# Nanobody substitutions against a phage gp6-like head-tail connector protein

A tryptophan in a loop is the landmark of this site on the phage gp6-like head-tail connector protein from Bacillaceae. The site also includes two arginines and helical stretches carrying tyrosines and asparagines.

Target sequence: MLEKLKNYLRVTWDDENEDLDQILKRGKDYLNEIAGVELDFEKDSLAIQLLLDFGRYVYNNSFELFEANFESQLLRLSLREGLKEHAENE

Starting nanobody: QVQLQESGGGLVQPGGSLRLSCAASGSISGIFSPGWYRQAPGKQREQVATITGGGRTYYADSVKGRFTISRDNAKNTVYLQMNSLKPEDTAVYYCNADLLIGPGSFENSWGQGTQVTVSS

Predicted complex (target, then binder):
């Protein structure tokens, strides 16, 4: 994920790798909490896209704007996981 | 349409200074990952400097201590102050940014470039 985020941000230097890893950890924790499950950030395209955009907005000091701009996608993530849980209980 | 426009290039002697400006125009709600890049004849384009929304900066090793990037969000403008210029700094200078044009919607944009020539 680090290299994917660096490419997304066009960061070619290594000086920020630790900070970018911390942003990714924060983003995974945030998205897992919304979903209520540990997401697959290697295969789940919605989770990967949201994590990359979370990283872009946090890197640009704009986390509050991320929540506003991605409200429908975050809702879709939460609903998708709730529907999976409902189907498993049938 | 959204656009980036560079200005402030020119001919300068070694040791001189120039200030480049990059103004964003059009219907935009924010400027993400703005940066300055340069391309010398026969070379690949290289990153020179970037600045985050929080004011964190990055500089290429070749320009550290001589160049300063800054931004004015009220004017949607990014600046590059270039001091102690060397012949090796001769290039076309470009700005690039992700321009936020709607909720979650970005347009990556390059300016047309401004020529900087450092000649003894």
């Amino acid at each position: 994920m680090l290299e994917k985020l660096k490419n997304y941000l066009r960061v070619t230097w290594d000086d920020e790798n630790e900070d970018l890893d911390q942003i990714l950890k924060r983003g995974k924790d945030y998205l897992n909490e919304i979903a209520g499950v540990e997401l697959d950030f290697e295969k789940d395209s919605l989770a990967i896209q949201l994590l990359l955009d979370f990283g872009r907005y946090v890197y640009n000091n704009s986390f509050e704007l991320f929540e506003a701009n991605f409200e429908s996608q975050l809702l879709r993530l939460s609903l998708r996981e709730g529907l999976k849980e409902h189907a498993e209980n049938e | 349409q959204v656009q980036l426009q560079e200005s402030g290039g020119g001919l300068v002697q070694p040791g001189g200074s120039l200030r480049l400006s990059c103004a964003a125009s059009g219907s935009i709600s924010g400027i993400f990952s703005p940066g300055w890049y340069r391309q010398a004849p026969g070379k690949q384009r290289e990153q020179v400097a970037t600045i985050t929304g929080g004011g964190r900066t990055y500089y290429a090793d070749s320009v550290k201590g001589r160049f300063t990037i800054s931004r004015d969000n009220a004017k949607n403008t990014v600046y590059l102050q270039m001091n102690s210029l060397k012949p090796e700094d001769t290039a076309v200078y470009y700005c690039n940014a992700d321009l936020l044009i709607g909720p979650g919607s970005f347009e990556n944009s390059w300016g047309q470039g401004t020529q900087v020539t450092v000649s003894s």

Nothing here is measured: every structure and outcome is a computed prediction. Numbering runs sequentially along each chain and follows no antibody scheme.

Initially, the nanobody's framework residue Gln47 and CDR2 residues Thr50 and Tyr58 lie against target Trp13. CDR1 meets the region around target Asn60, while CDR3 reaches target Arg10, Arg56, Tyr57 and Asn69. This design is the current lead until a variant beats it.

## D98K and G104M

With D98K and G104M, predicted affinity falls sharply. In the lead, binder Asp98 forms salt bridges with target Arg10 and Arg56, while Gly104 grazes target Tyr57, Asn69 and Phe70. The variant has no reliable placement. Lysine facing two arginines suggests charge repulsion, though methionine's bulk could contribute.

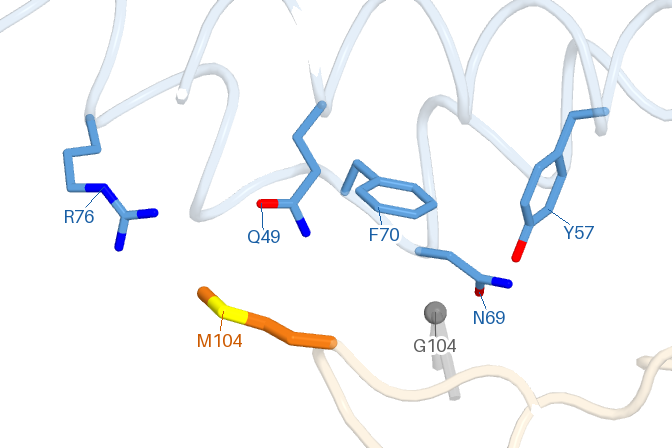
G104M overlaid on the earlier pose, with the old residue gray, the new one orange, and target residues including Tyr57, Asn69 and Phe70 blue. Only one of the repeated predictions is pictured each time, with dashes for its possible hydrogen bonds; a bond that most other predictions lack is treated as absent in the text.

## Y58N and D98N

The pair Y58N and D98N is predicted to be harmful. It removes a binder ring from target Trp13 and the charge that pairs with target Arg10 and Arg56. Asparagine resembles aspartate in shape but cannot form salt bridges. Either loss could matter, and the new pose is uncertain.

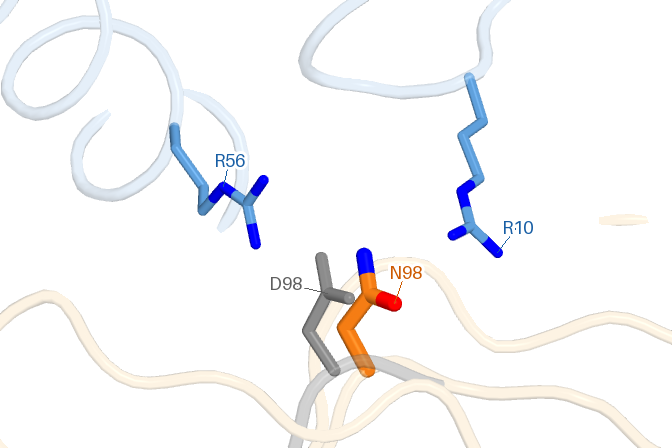
D98N beside target Arg10 and Arg56.

## F32Y and N96K

The calculation strongly disfavors F32Y with N96K. Binder Phe32 normally rests against target Arg56, Tyr57, Asn60 and Ser62, and Asn96 hydrogen-bonds to target Arg10. No dependable pose emerges. Lysine may repel that arginine, or the added hydroxyl may crowd the ring's surroundings.

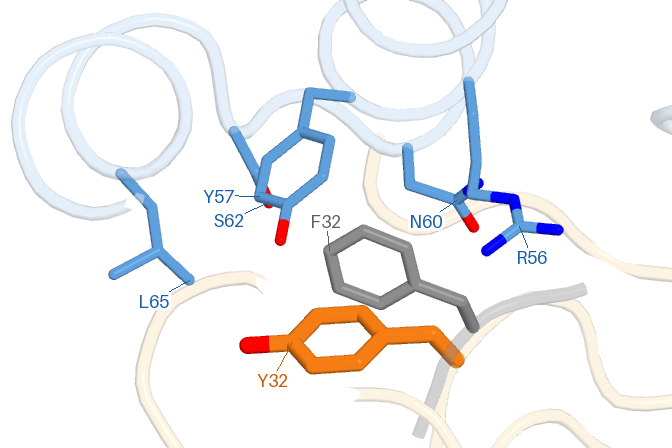
F32Y overlaid on the earlier pose, near target Arg56, Tyr57, Asn60 and Ser62.

## S33H and S105P

With S33H and S105P, computed binding goes up substantially. Binder Ser33 offers only a backbone hydrogen bond to target Asn60, whereas His33 bonds to the backbone of target Leu9 and lies against Trp13 and Tyr59. Binder Ser105 has no persistent contact, but Pro105 meets target Asn69.

The pose shifts: binder Thr52 gains target Trp13 and Glu16, and Asp98 gains a hydrogen bond to target Asn60. Meanwhile, binder Phe32 leaves target Arg56 and Tyr57, and Gln47 leaves target Trp13. Histidine's polar ring plausibly suits this aromatic patch, and proline may stiffen CDR3, but their contributions cannot be separated. Both carry forward into the current lead.

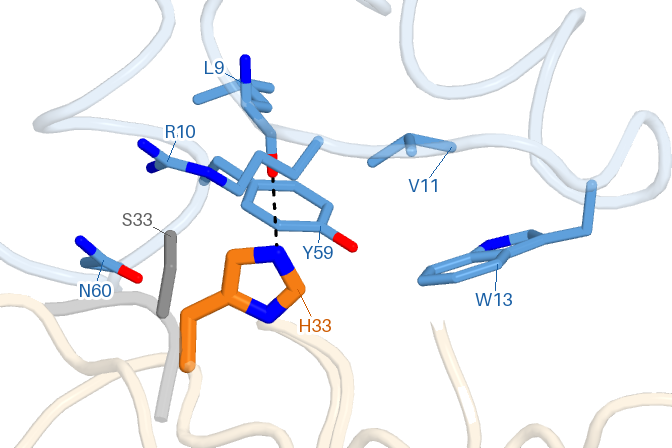
S33H among target Leu9, Trp13, Tyr59 and Asn60.

## G104L and F106M

Adding G104L and F106M makes predicted affinity rise markedly. Binder Gly104 only brushes target Asn69, while Leu104 hydrogen-bonds to it through the backbone. Binder Phe106 contacts target Tyr57, Asn60 and Ser62, with a backbone hydrogen bond to Tyr57. Met106 has both packing and backbone hydrogen bonds with target Arg56 and Tyr57.

Elsewhere, binder Tyr58 gains a hydrogen bond to target Asp15, Asp98 settles against target Arg56, and Pro105 reaches target Phe70. The binder gives up hydrogen bonds from Asp98 to target Asn60 and from Pro103 to target Asn69, plus Leu100's packing on target Leu65. Flexible methionine may help the loop seat better, although leucine could matter as much. Both join the current lead.

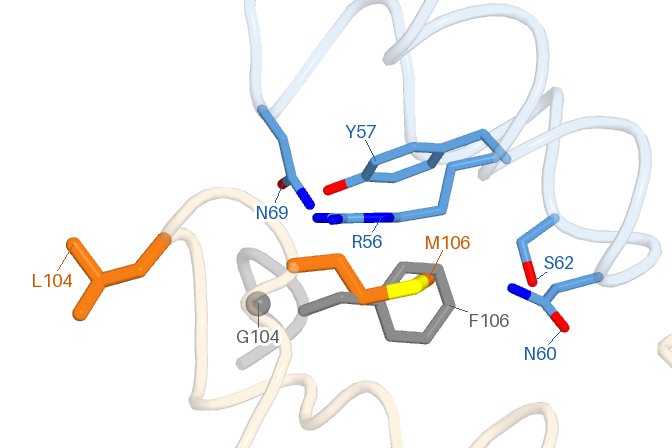
G104L and F106M with target Arg56, Tyr57, Asn60, Ser62 and Asn69.

## F32K and L100I

F32K together with L100I is predicted to be very harmful. In the lead, binder Phe32 leans on target Asn60, and Leu100 skims target Tyr57, Leu65 and Asn69. The variant cannot be placed with confidence. Lysine may be a poor replacement for a flat ring, and isoleucine's branching could disturb CDR3.

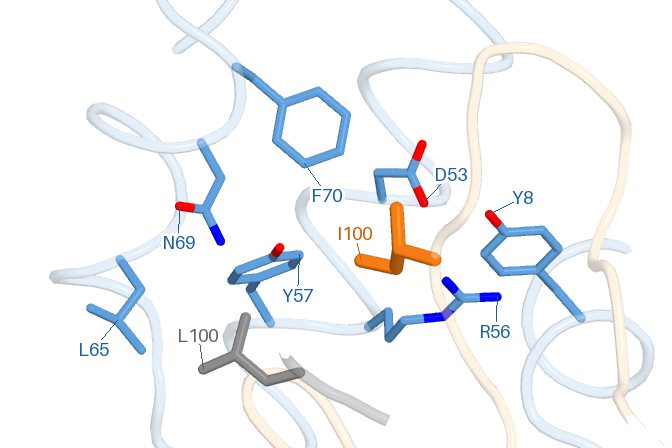
L100I overlaid on the earlier pose, near target Tyr57, Leu65 and Asn69.

## T52D and P105V

Computed binding goes down steeply for T52D with P105V. The lead sets Thr52 against target Trp13 and Pro105 against target Phe70, but the variant's contacts are uncertain. Aspartate may be unwelcome near target Glu16, while valine releases proline's backbone constraint.

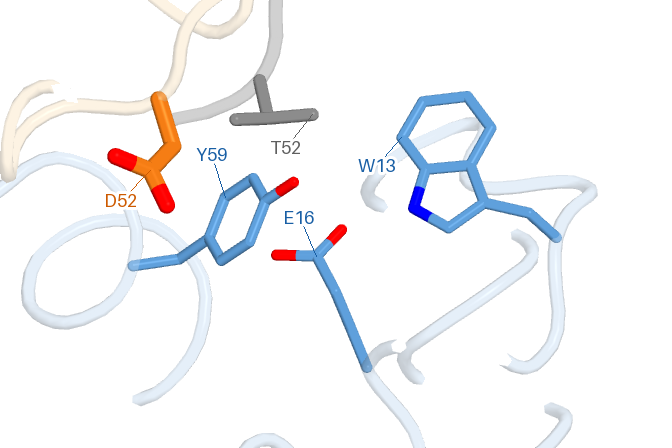
T52D near target Trp13, Glu16 and Tyr59.

## F32K and Y58I

Combining F32K and Y58I is heavily disfavored by the calculation. Two binder rings disappear: Phe32 at target Asn60, and Tyr58 at target Trp13 and Asp15. No trustworthy pose results, but isoleucine's side chain could not replace tyrosine's hydrogen bond to Asp15.

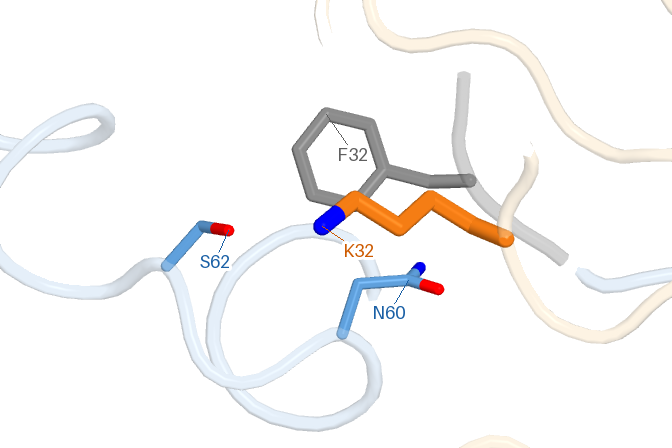
F32K beside target Asn60 and Ser62.

## F32K and I101T

Pairing F32K with I101T sends predicted affinity far down, leaving the pose unresolved. Binder Ile101 has no lasting target contact, so suspicion falls on losing Phe32 from target Asn60. All three F32K variants fare badly, although none tests it alone.

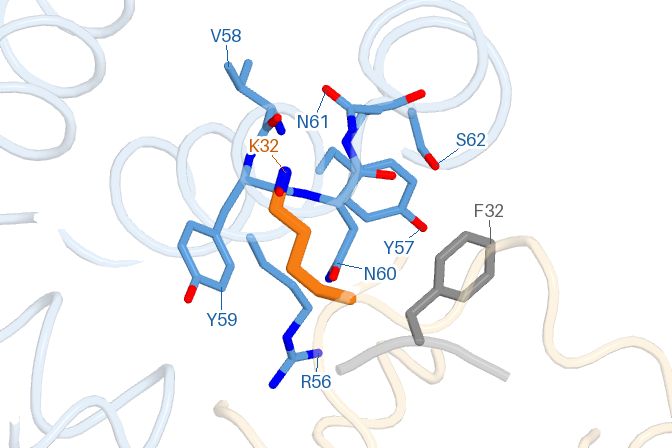
F32K overlaid on the earlier pose, alongside target Arg56 through Ser62.

## P34A and L100I

P34A plus L100I is predicted to do considerable harm. Neither proline nor alanine at binder position 34 holds a target contact. Ile100 now packs against target Tyr57 and Asn60, yet binder Gln47 loses its hydrogen bonds to target Arg10 and Thr12, and Tyr58 loses its bond to target Asp15. A change in loop shape may be unsettling distant contacts.

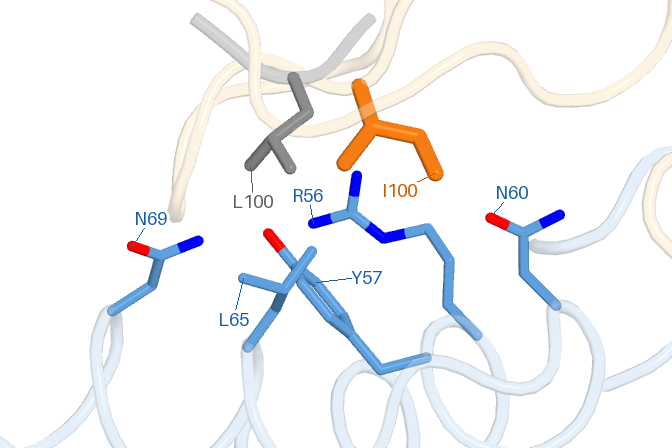
L100I with target Tyr57, Asn60, Leu65 and Asn69.

## Y58I and L100I

For Y58I with L100I, predicted affinity falls. Binder Ile58 still touches target Trp13 but lacks tyrosine's packing and hydrogen bond with target Asp15. Ile100 makes the same glancing contacts as leucine, so losing Asp15 is the likelier explanation.

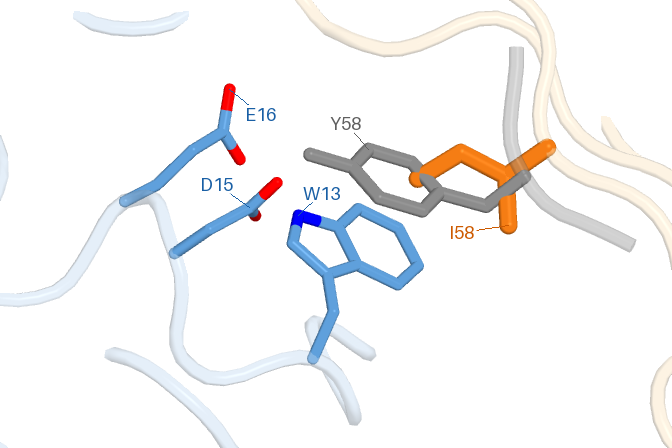
Y58I beside target Trp13, Asp15 and Glu16.

## H33N and T52S

H33N and T52S together are strongly disfavored by the calculation. Binder Asn33 touches target Leu9 and hydrogen-bonds to Asn60, abandoning histidine's bond to the Leu9 backbone and its packing on target Trp13 and Tyr59. Binder position 52 also leaves target Trp13, moving to Tyr59.

Binder Phe32 regains target Arg56, Tyr57 and Ser62, but hydrogen bonds to target Asp15 and Asn69 vanish. The smaller side chains probably hold the tryptophan less well.

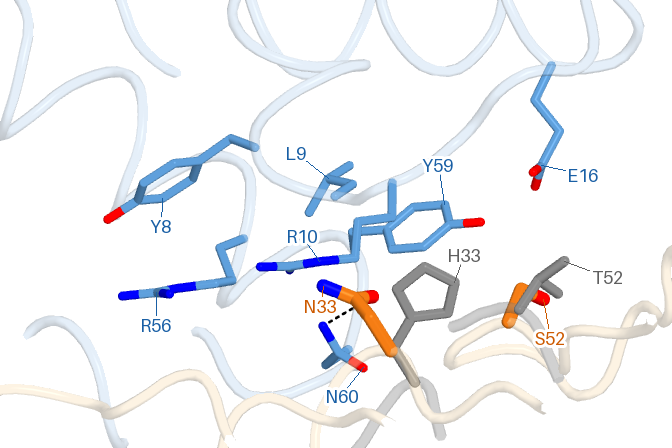
H33N and T52S among target Leu9, Glu16, Tyr59 and Asn60.

## F32S and E107D

Under F32S and E107D, computed binding drops a long way, with no credible pose. Serine cannot cover target Asn60 as binder Phe32 does. Binder Glu107 has only marginal contact with target Arg56, making the missing ring the more obvious suspect.

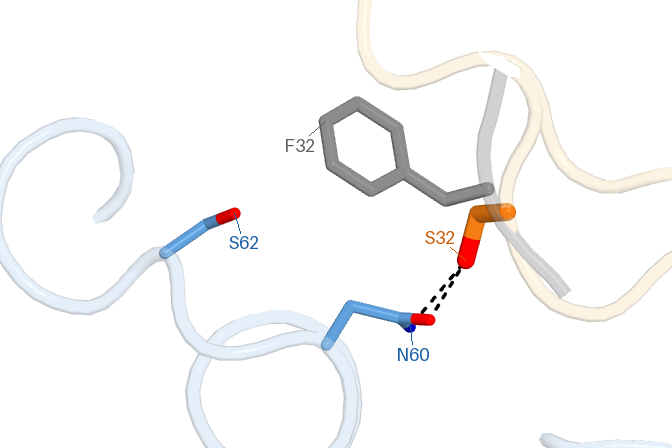
F32S near target Asn60 and Ser62.

## T52R and L100F

Introducing T52R and L100F is predicted to be severely harmful. Both enlarge binder residues: Thr52 against target Trp13, and Leu100 at the fringe of target Tyr57, Leu65 and Asn69. Crowding is plausible, but the modelled pose is too uncertain to show it.

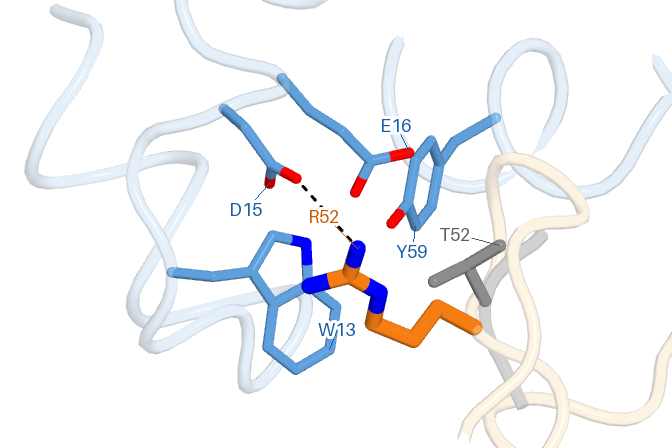
T52R with target Trp13, Asp15, Glu16 and Tyr59.

## G102Y and P105H

Predicted affinity falls greatly with G102Y and P105H. Binder Gly102 brushes target Asn69, whereas Tyr102 finds no stable partner. His105 trades proline's packing on target Phe70 for faint contacts with target Tyr57 and Asn69. Backbone hydrogen bonds from binder Leu104 to target Asn69 and from Met106 to target Arg56 also disappear, suggesting that glycine, proline or both support the loop's shape.

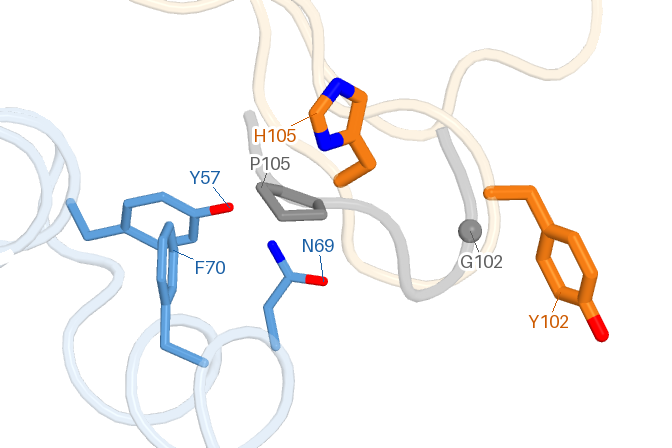
G102Y and P105H near target Tyr57, Asn69 and Phe70.

## F32S and N96Q

The calculation disfavors F32S with N96Q by a wide margin. Binder Ser32 replaces packing on target Asn60 with a hydrogen bond, while the longer Gln96 loses asparagine's hold on target Arg10. The pose shifts, bringing binder Ser29 onto target Tyr57 and Ser62 but taking Gln47 and Thr50 off target Arg10, Thr12 and Trp13. The new contacts apparently cannot make up for releasing that loop.

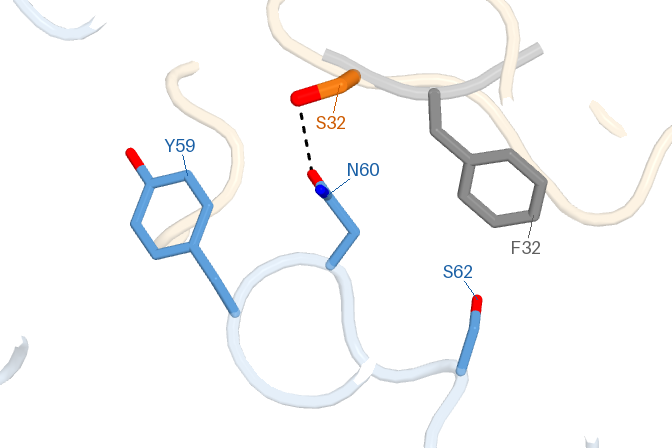
F32S beside target Tyr59, Asn60 and Ser62.

## The design with S33H, G104L, S105P and F106M

The best design overall carries these four substitutions. Its predicted binding is far better than the start's, and its interface is modelled with confidence.

Final sequence: QVQLQESGGGLVQPGGSLRLSCAASGSISGIFHPGWYRQAPGKQREQVATITGGGRTYYADSVKGRFTISRDNAKNTVYLQMNSLKPEDTAVYYCNADLLIGPLPMENSWGQGTQVTVSS

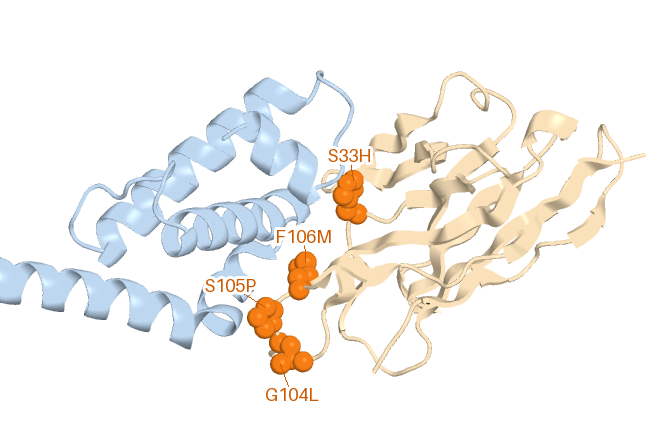
The whole final complex, with the target pale blue, the binder pale orange, and side chains that differ from the start as orange spheres.

The predictions favor a binder that surrounds target Trp13 with histidine at 33, compact threonines at 50 and 52, and tyrosine at 58, which also hydrogen-bonds to target Asp15. They favor a negative charge at binder position 98 for target Arg10 and Arg56, supported by the neutral amides Gln47 and Asn96. Along the helical surface, they prefer binder Phe32 against target Asn60, and a Leu104, Pro105, Met106 stretch that combines backbone hydrogen bonds with nonpolar packing.

Because substitutions come in pairs, single-position preferences remain inferences. With that caveat, the predictions argue against lysine near the target's arginines, charged residues at binder position 52, removing the rings at 32, 33 or 58, and replacing Leu100 or the prolines that probably shape the binding loops.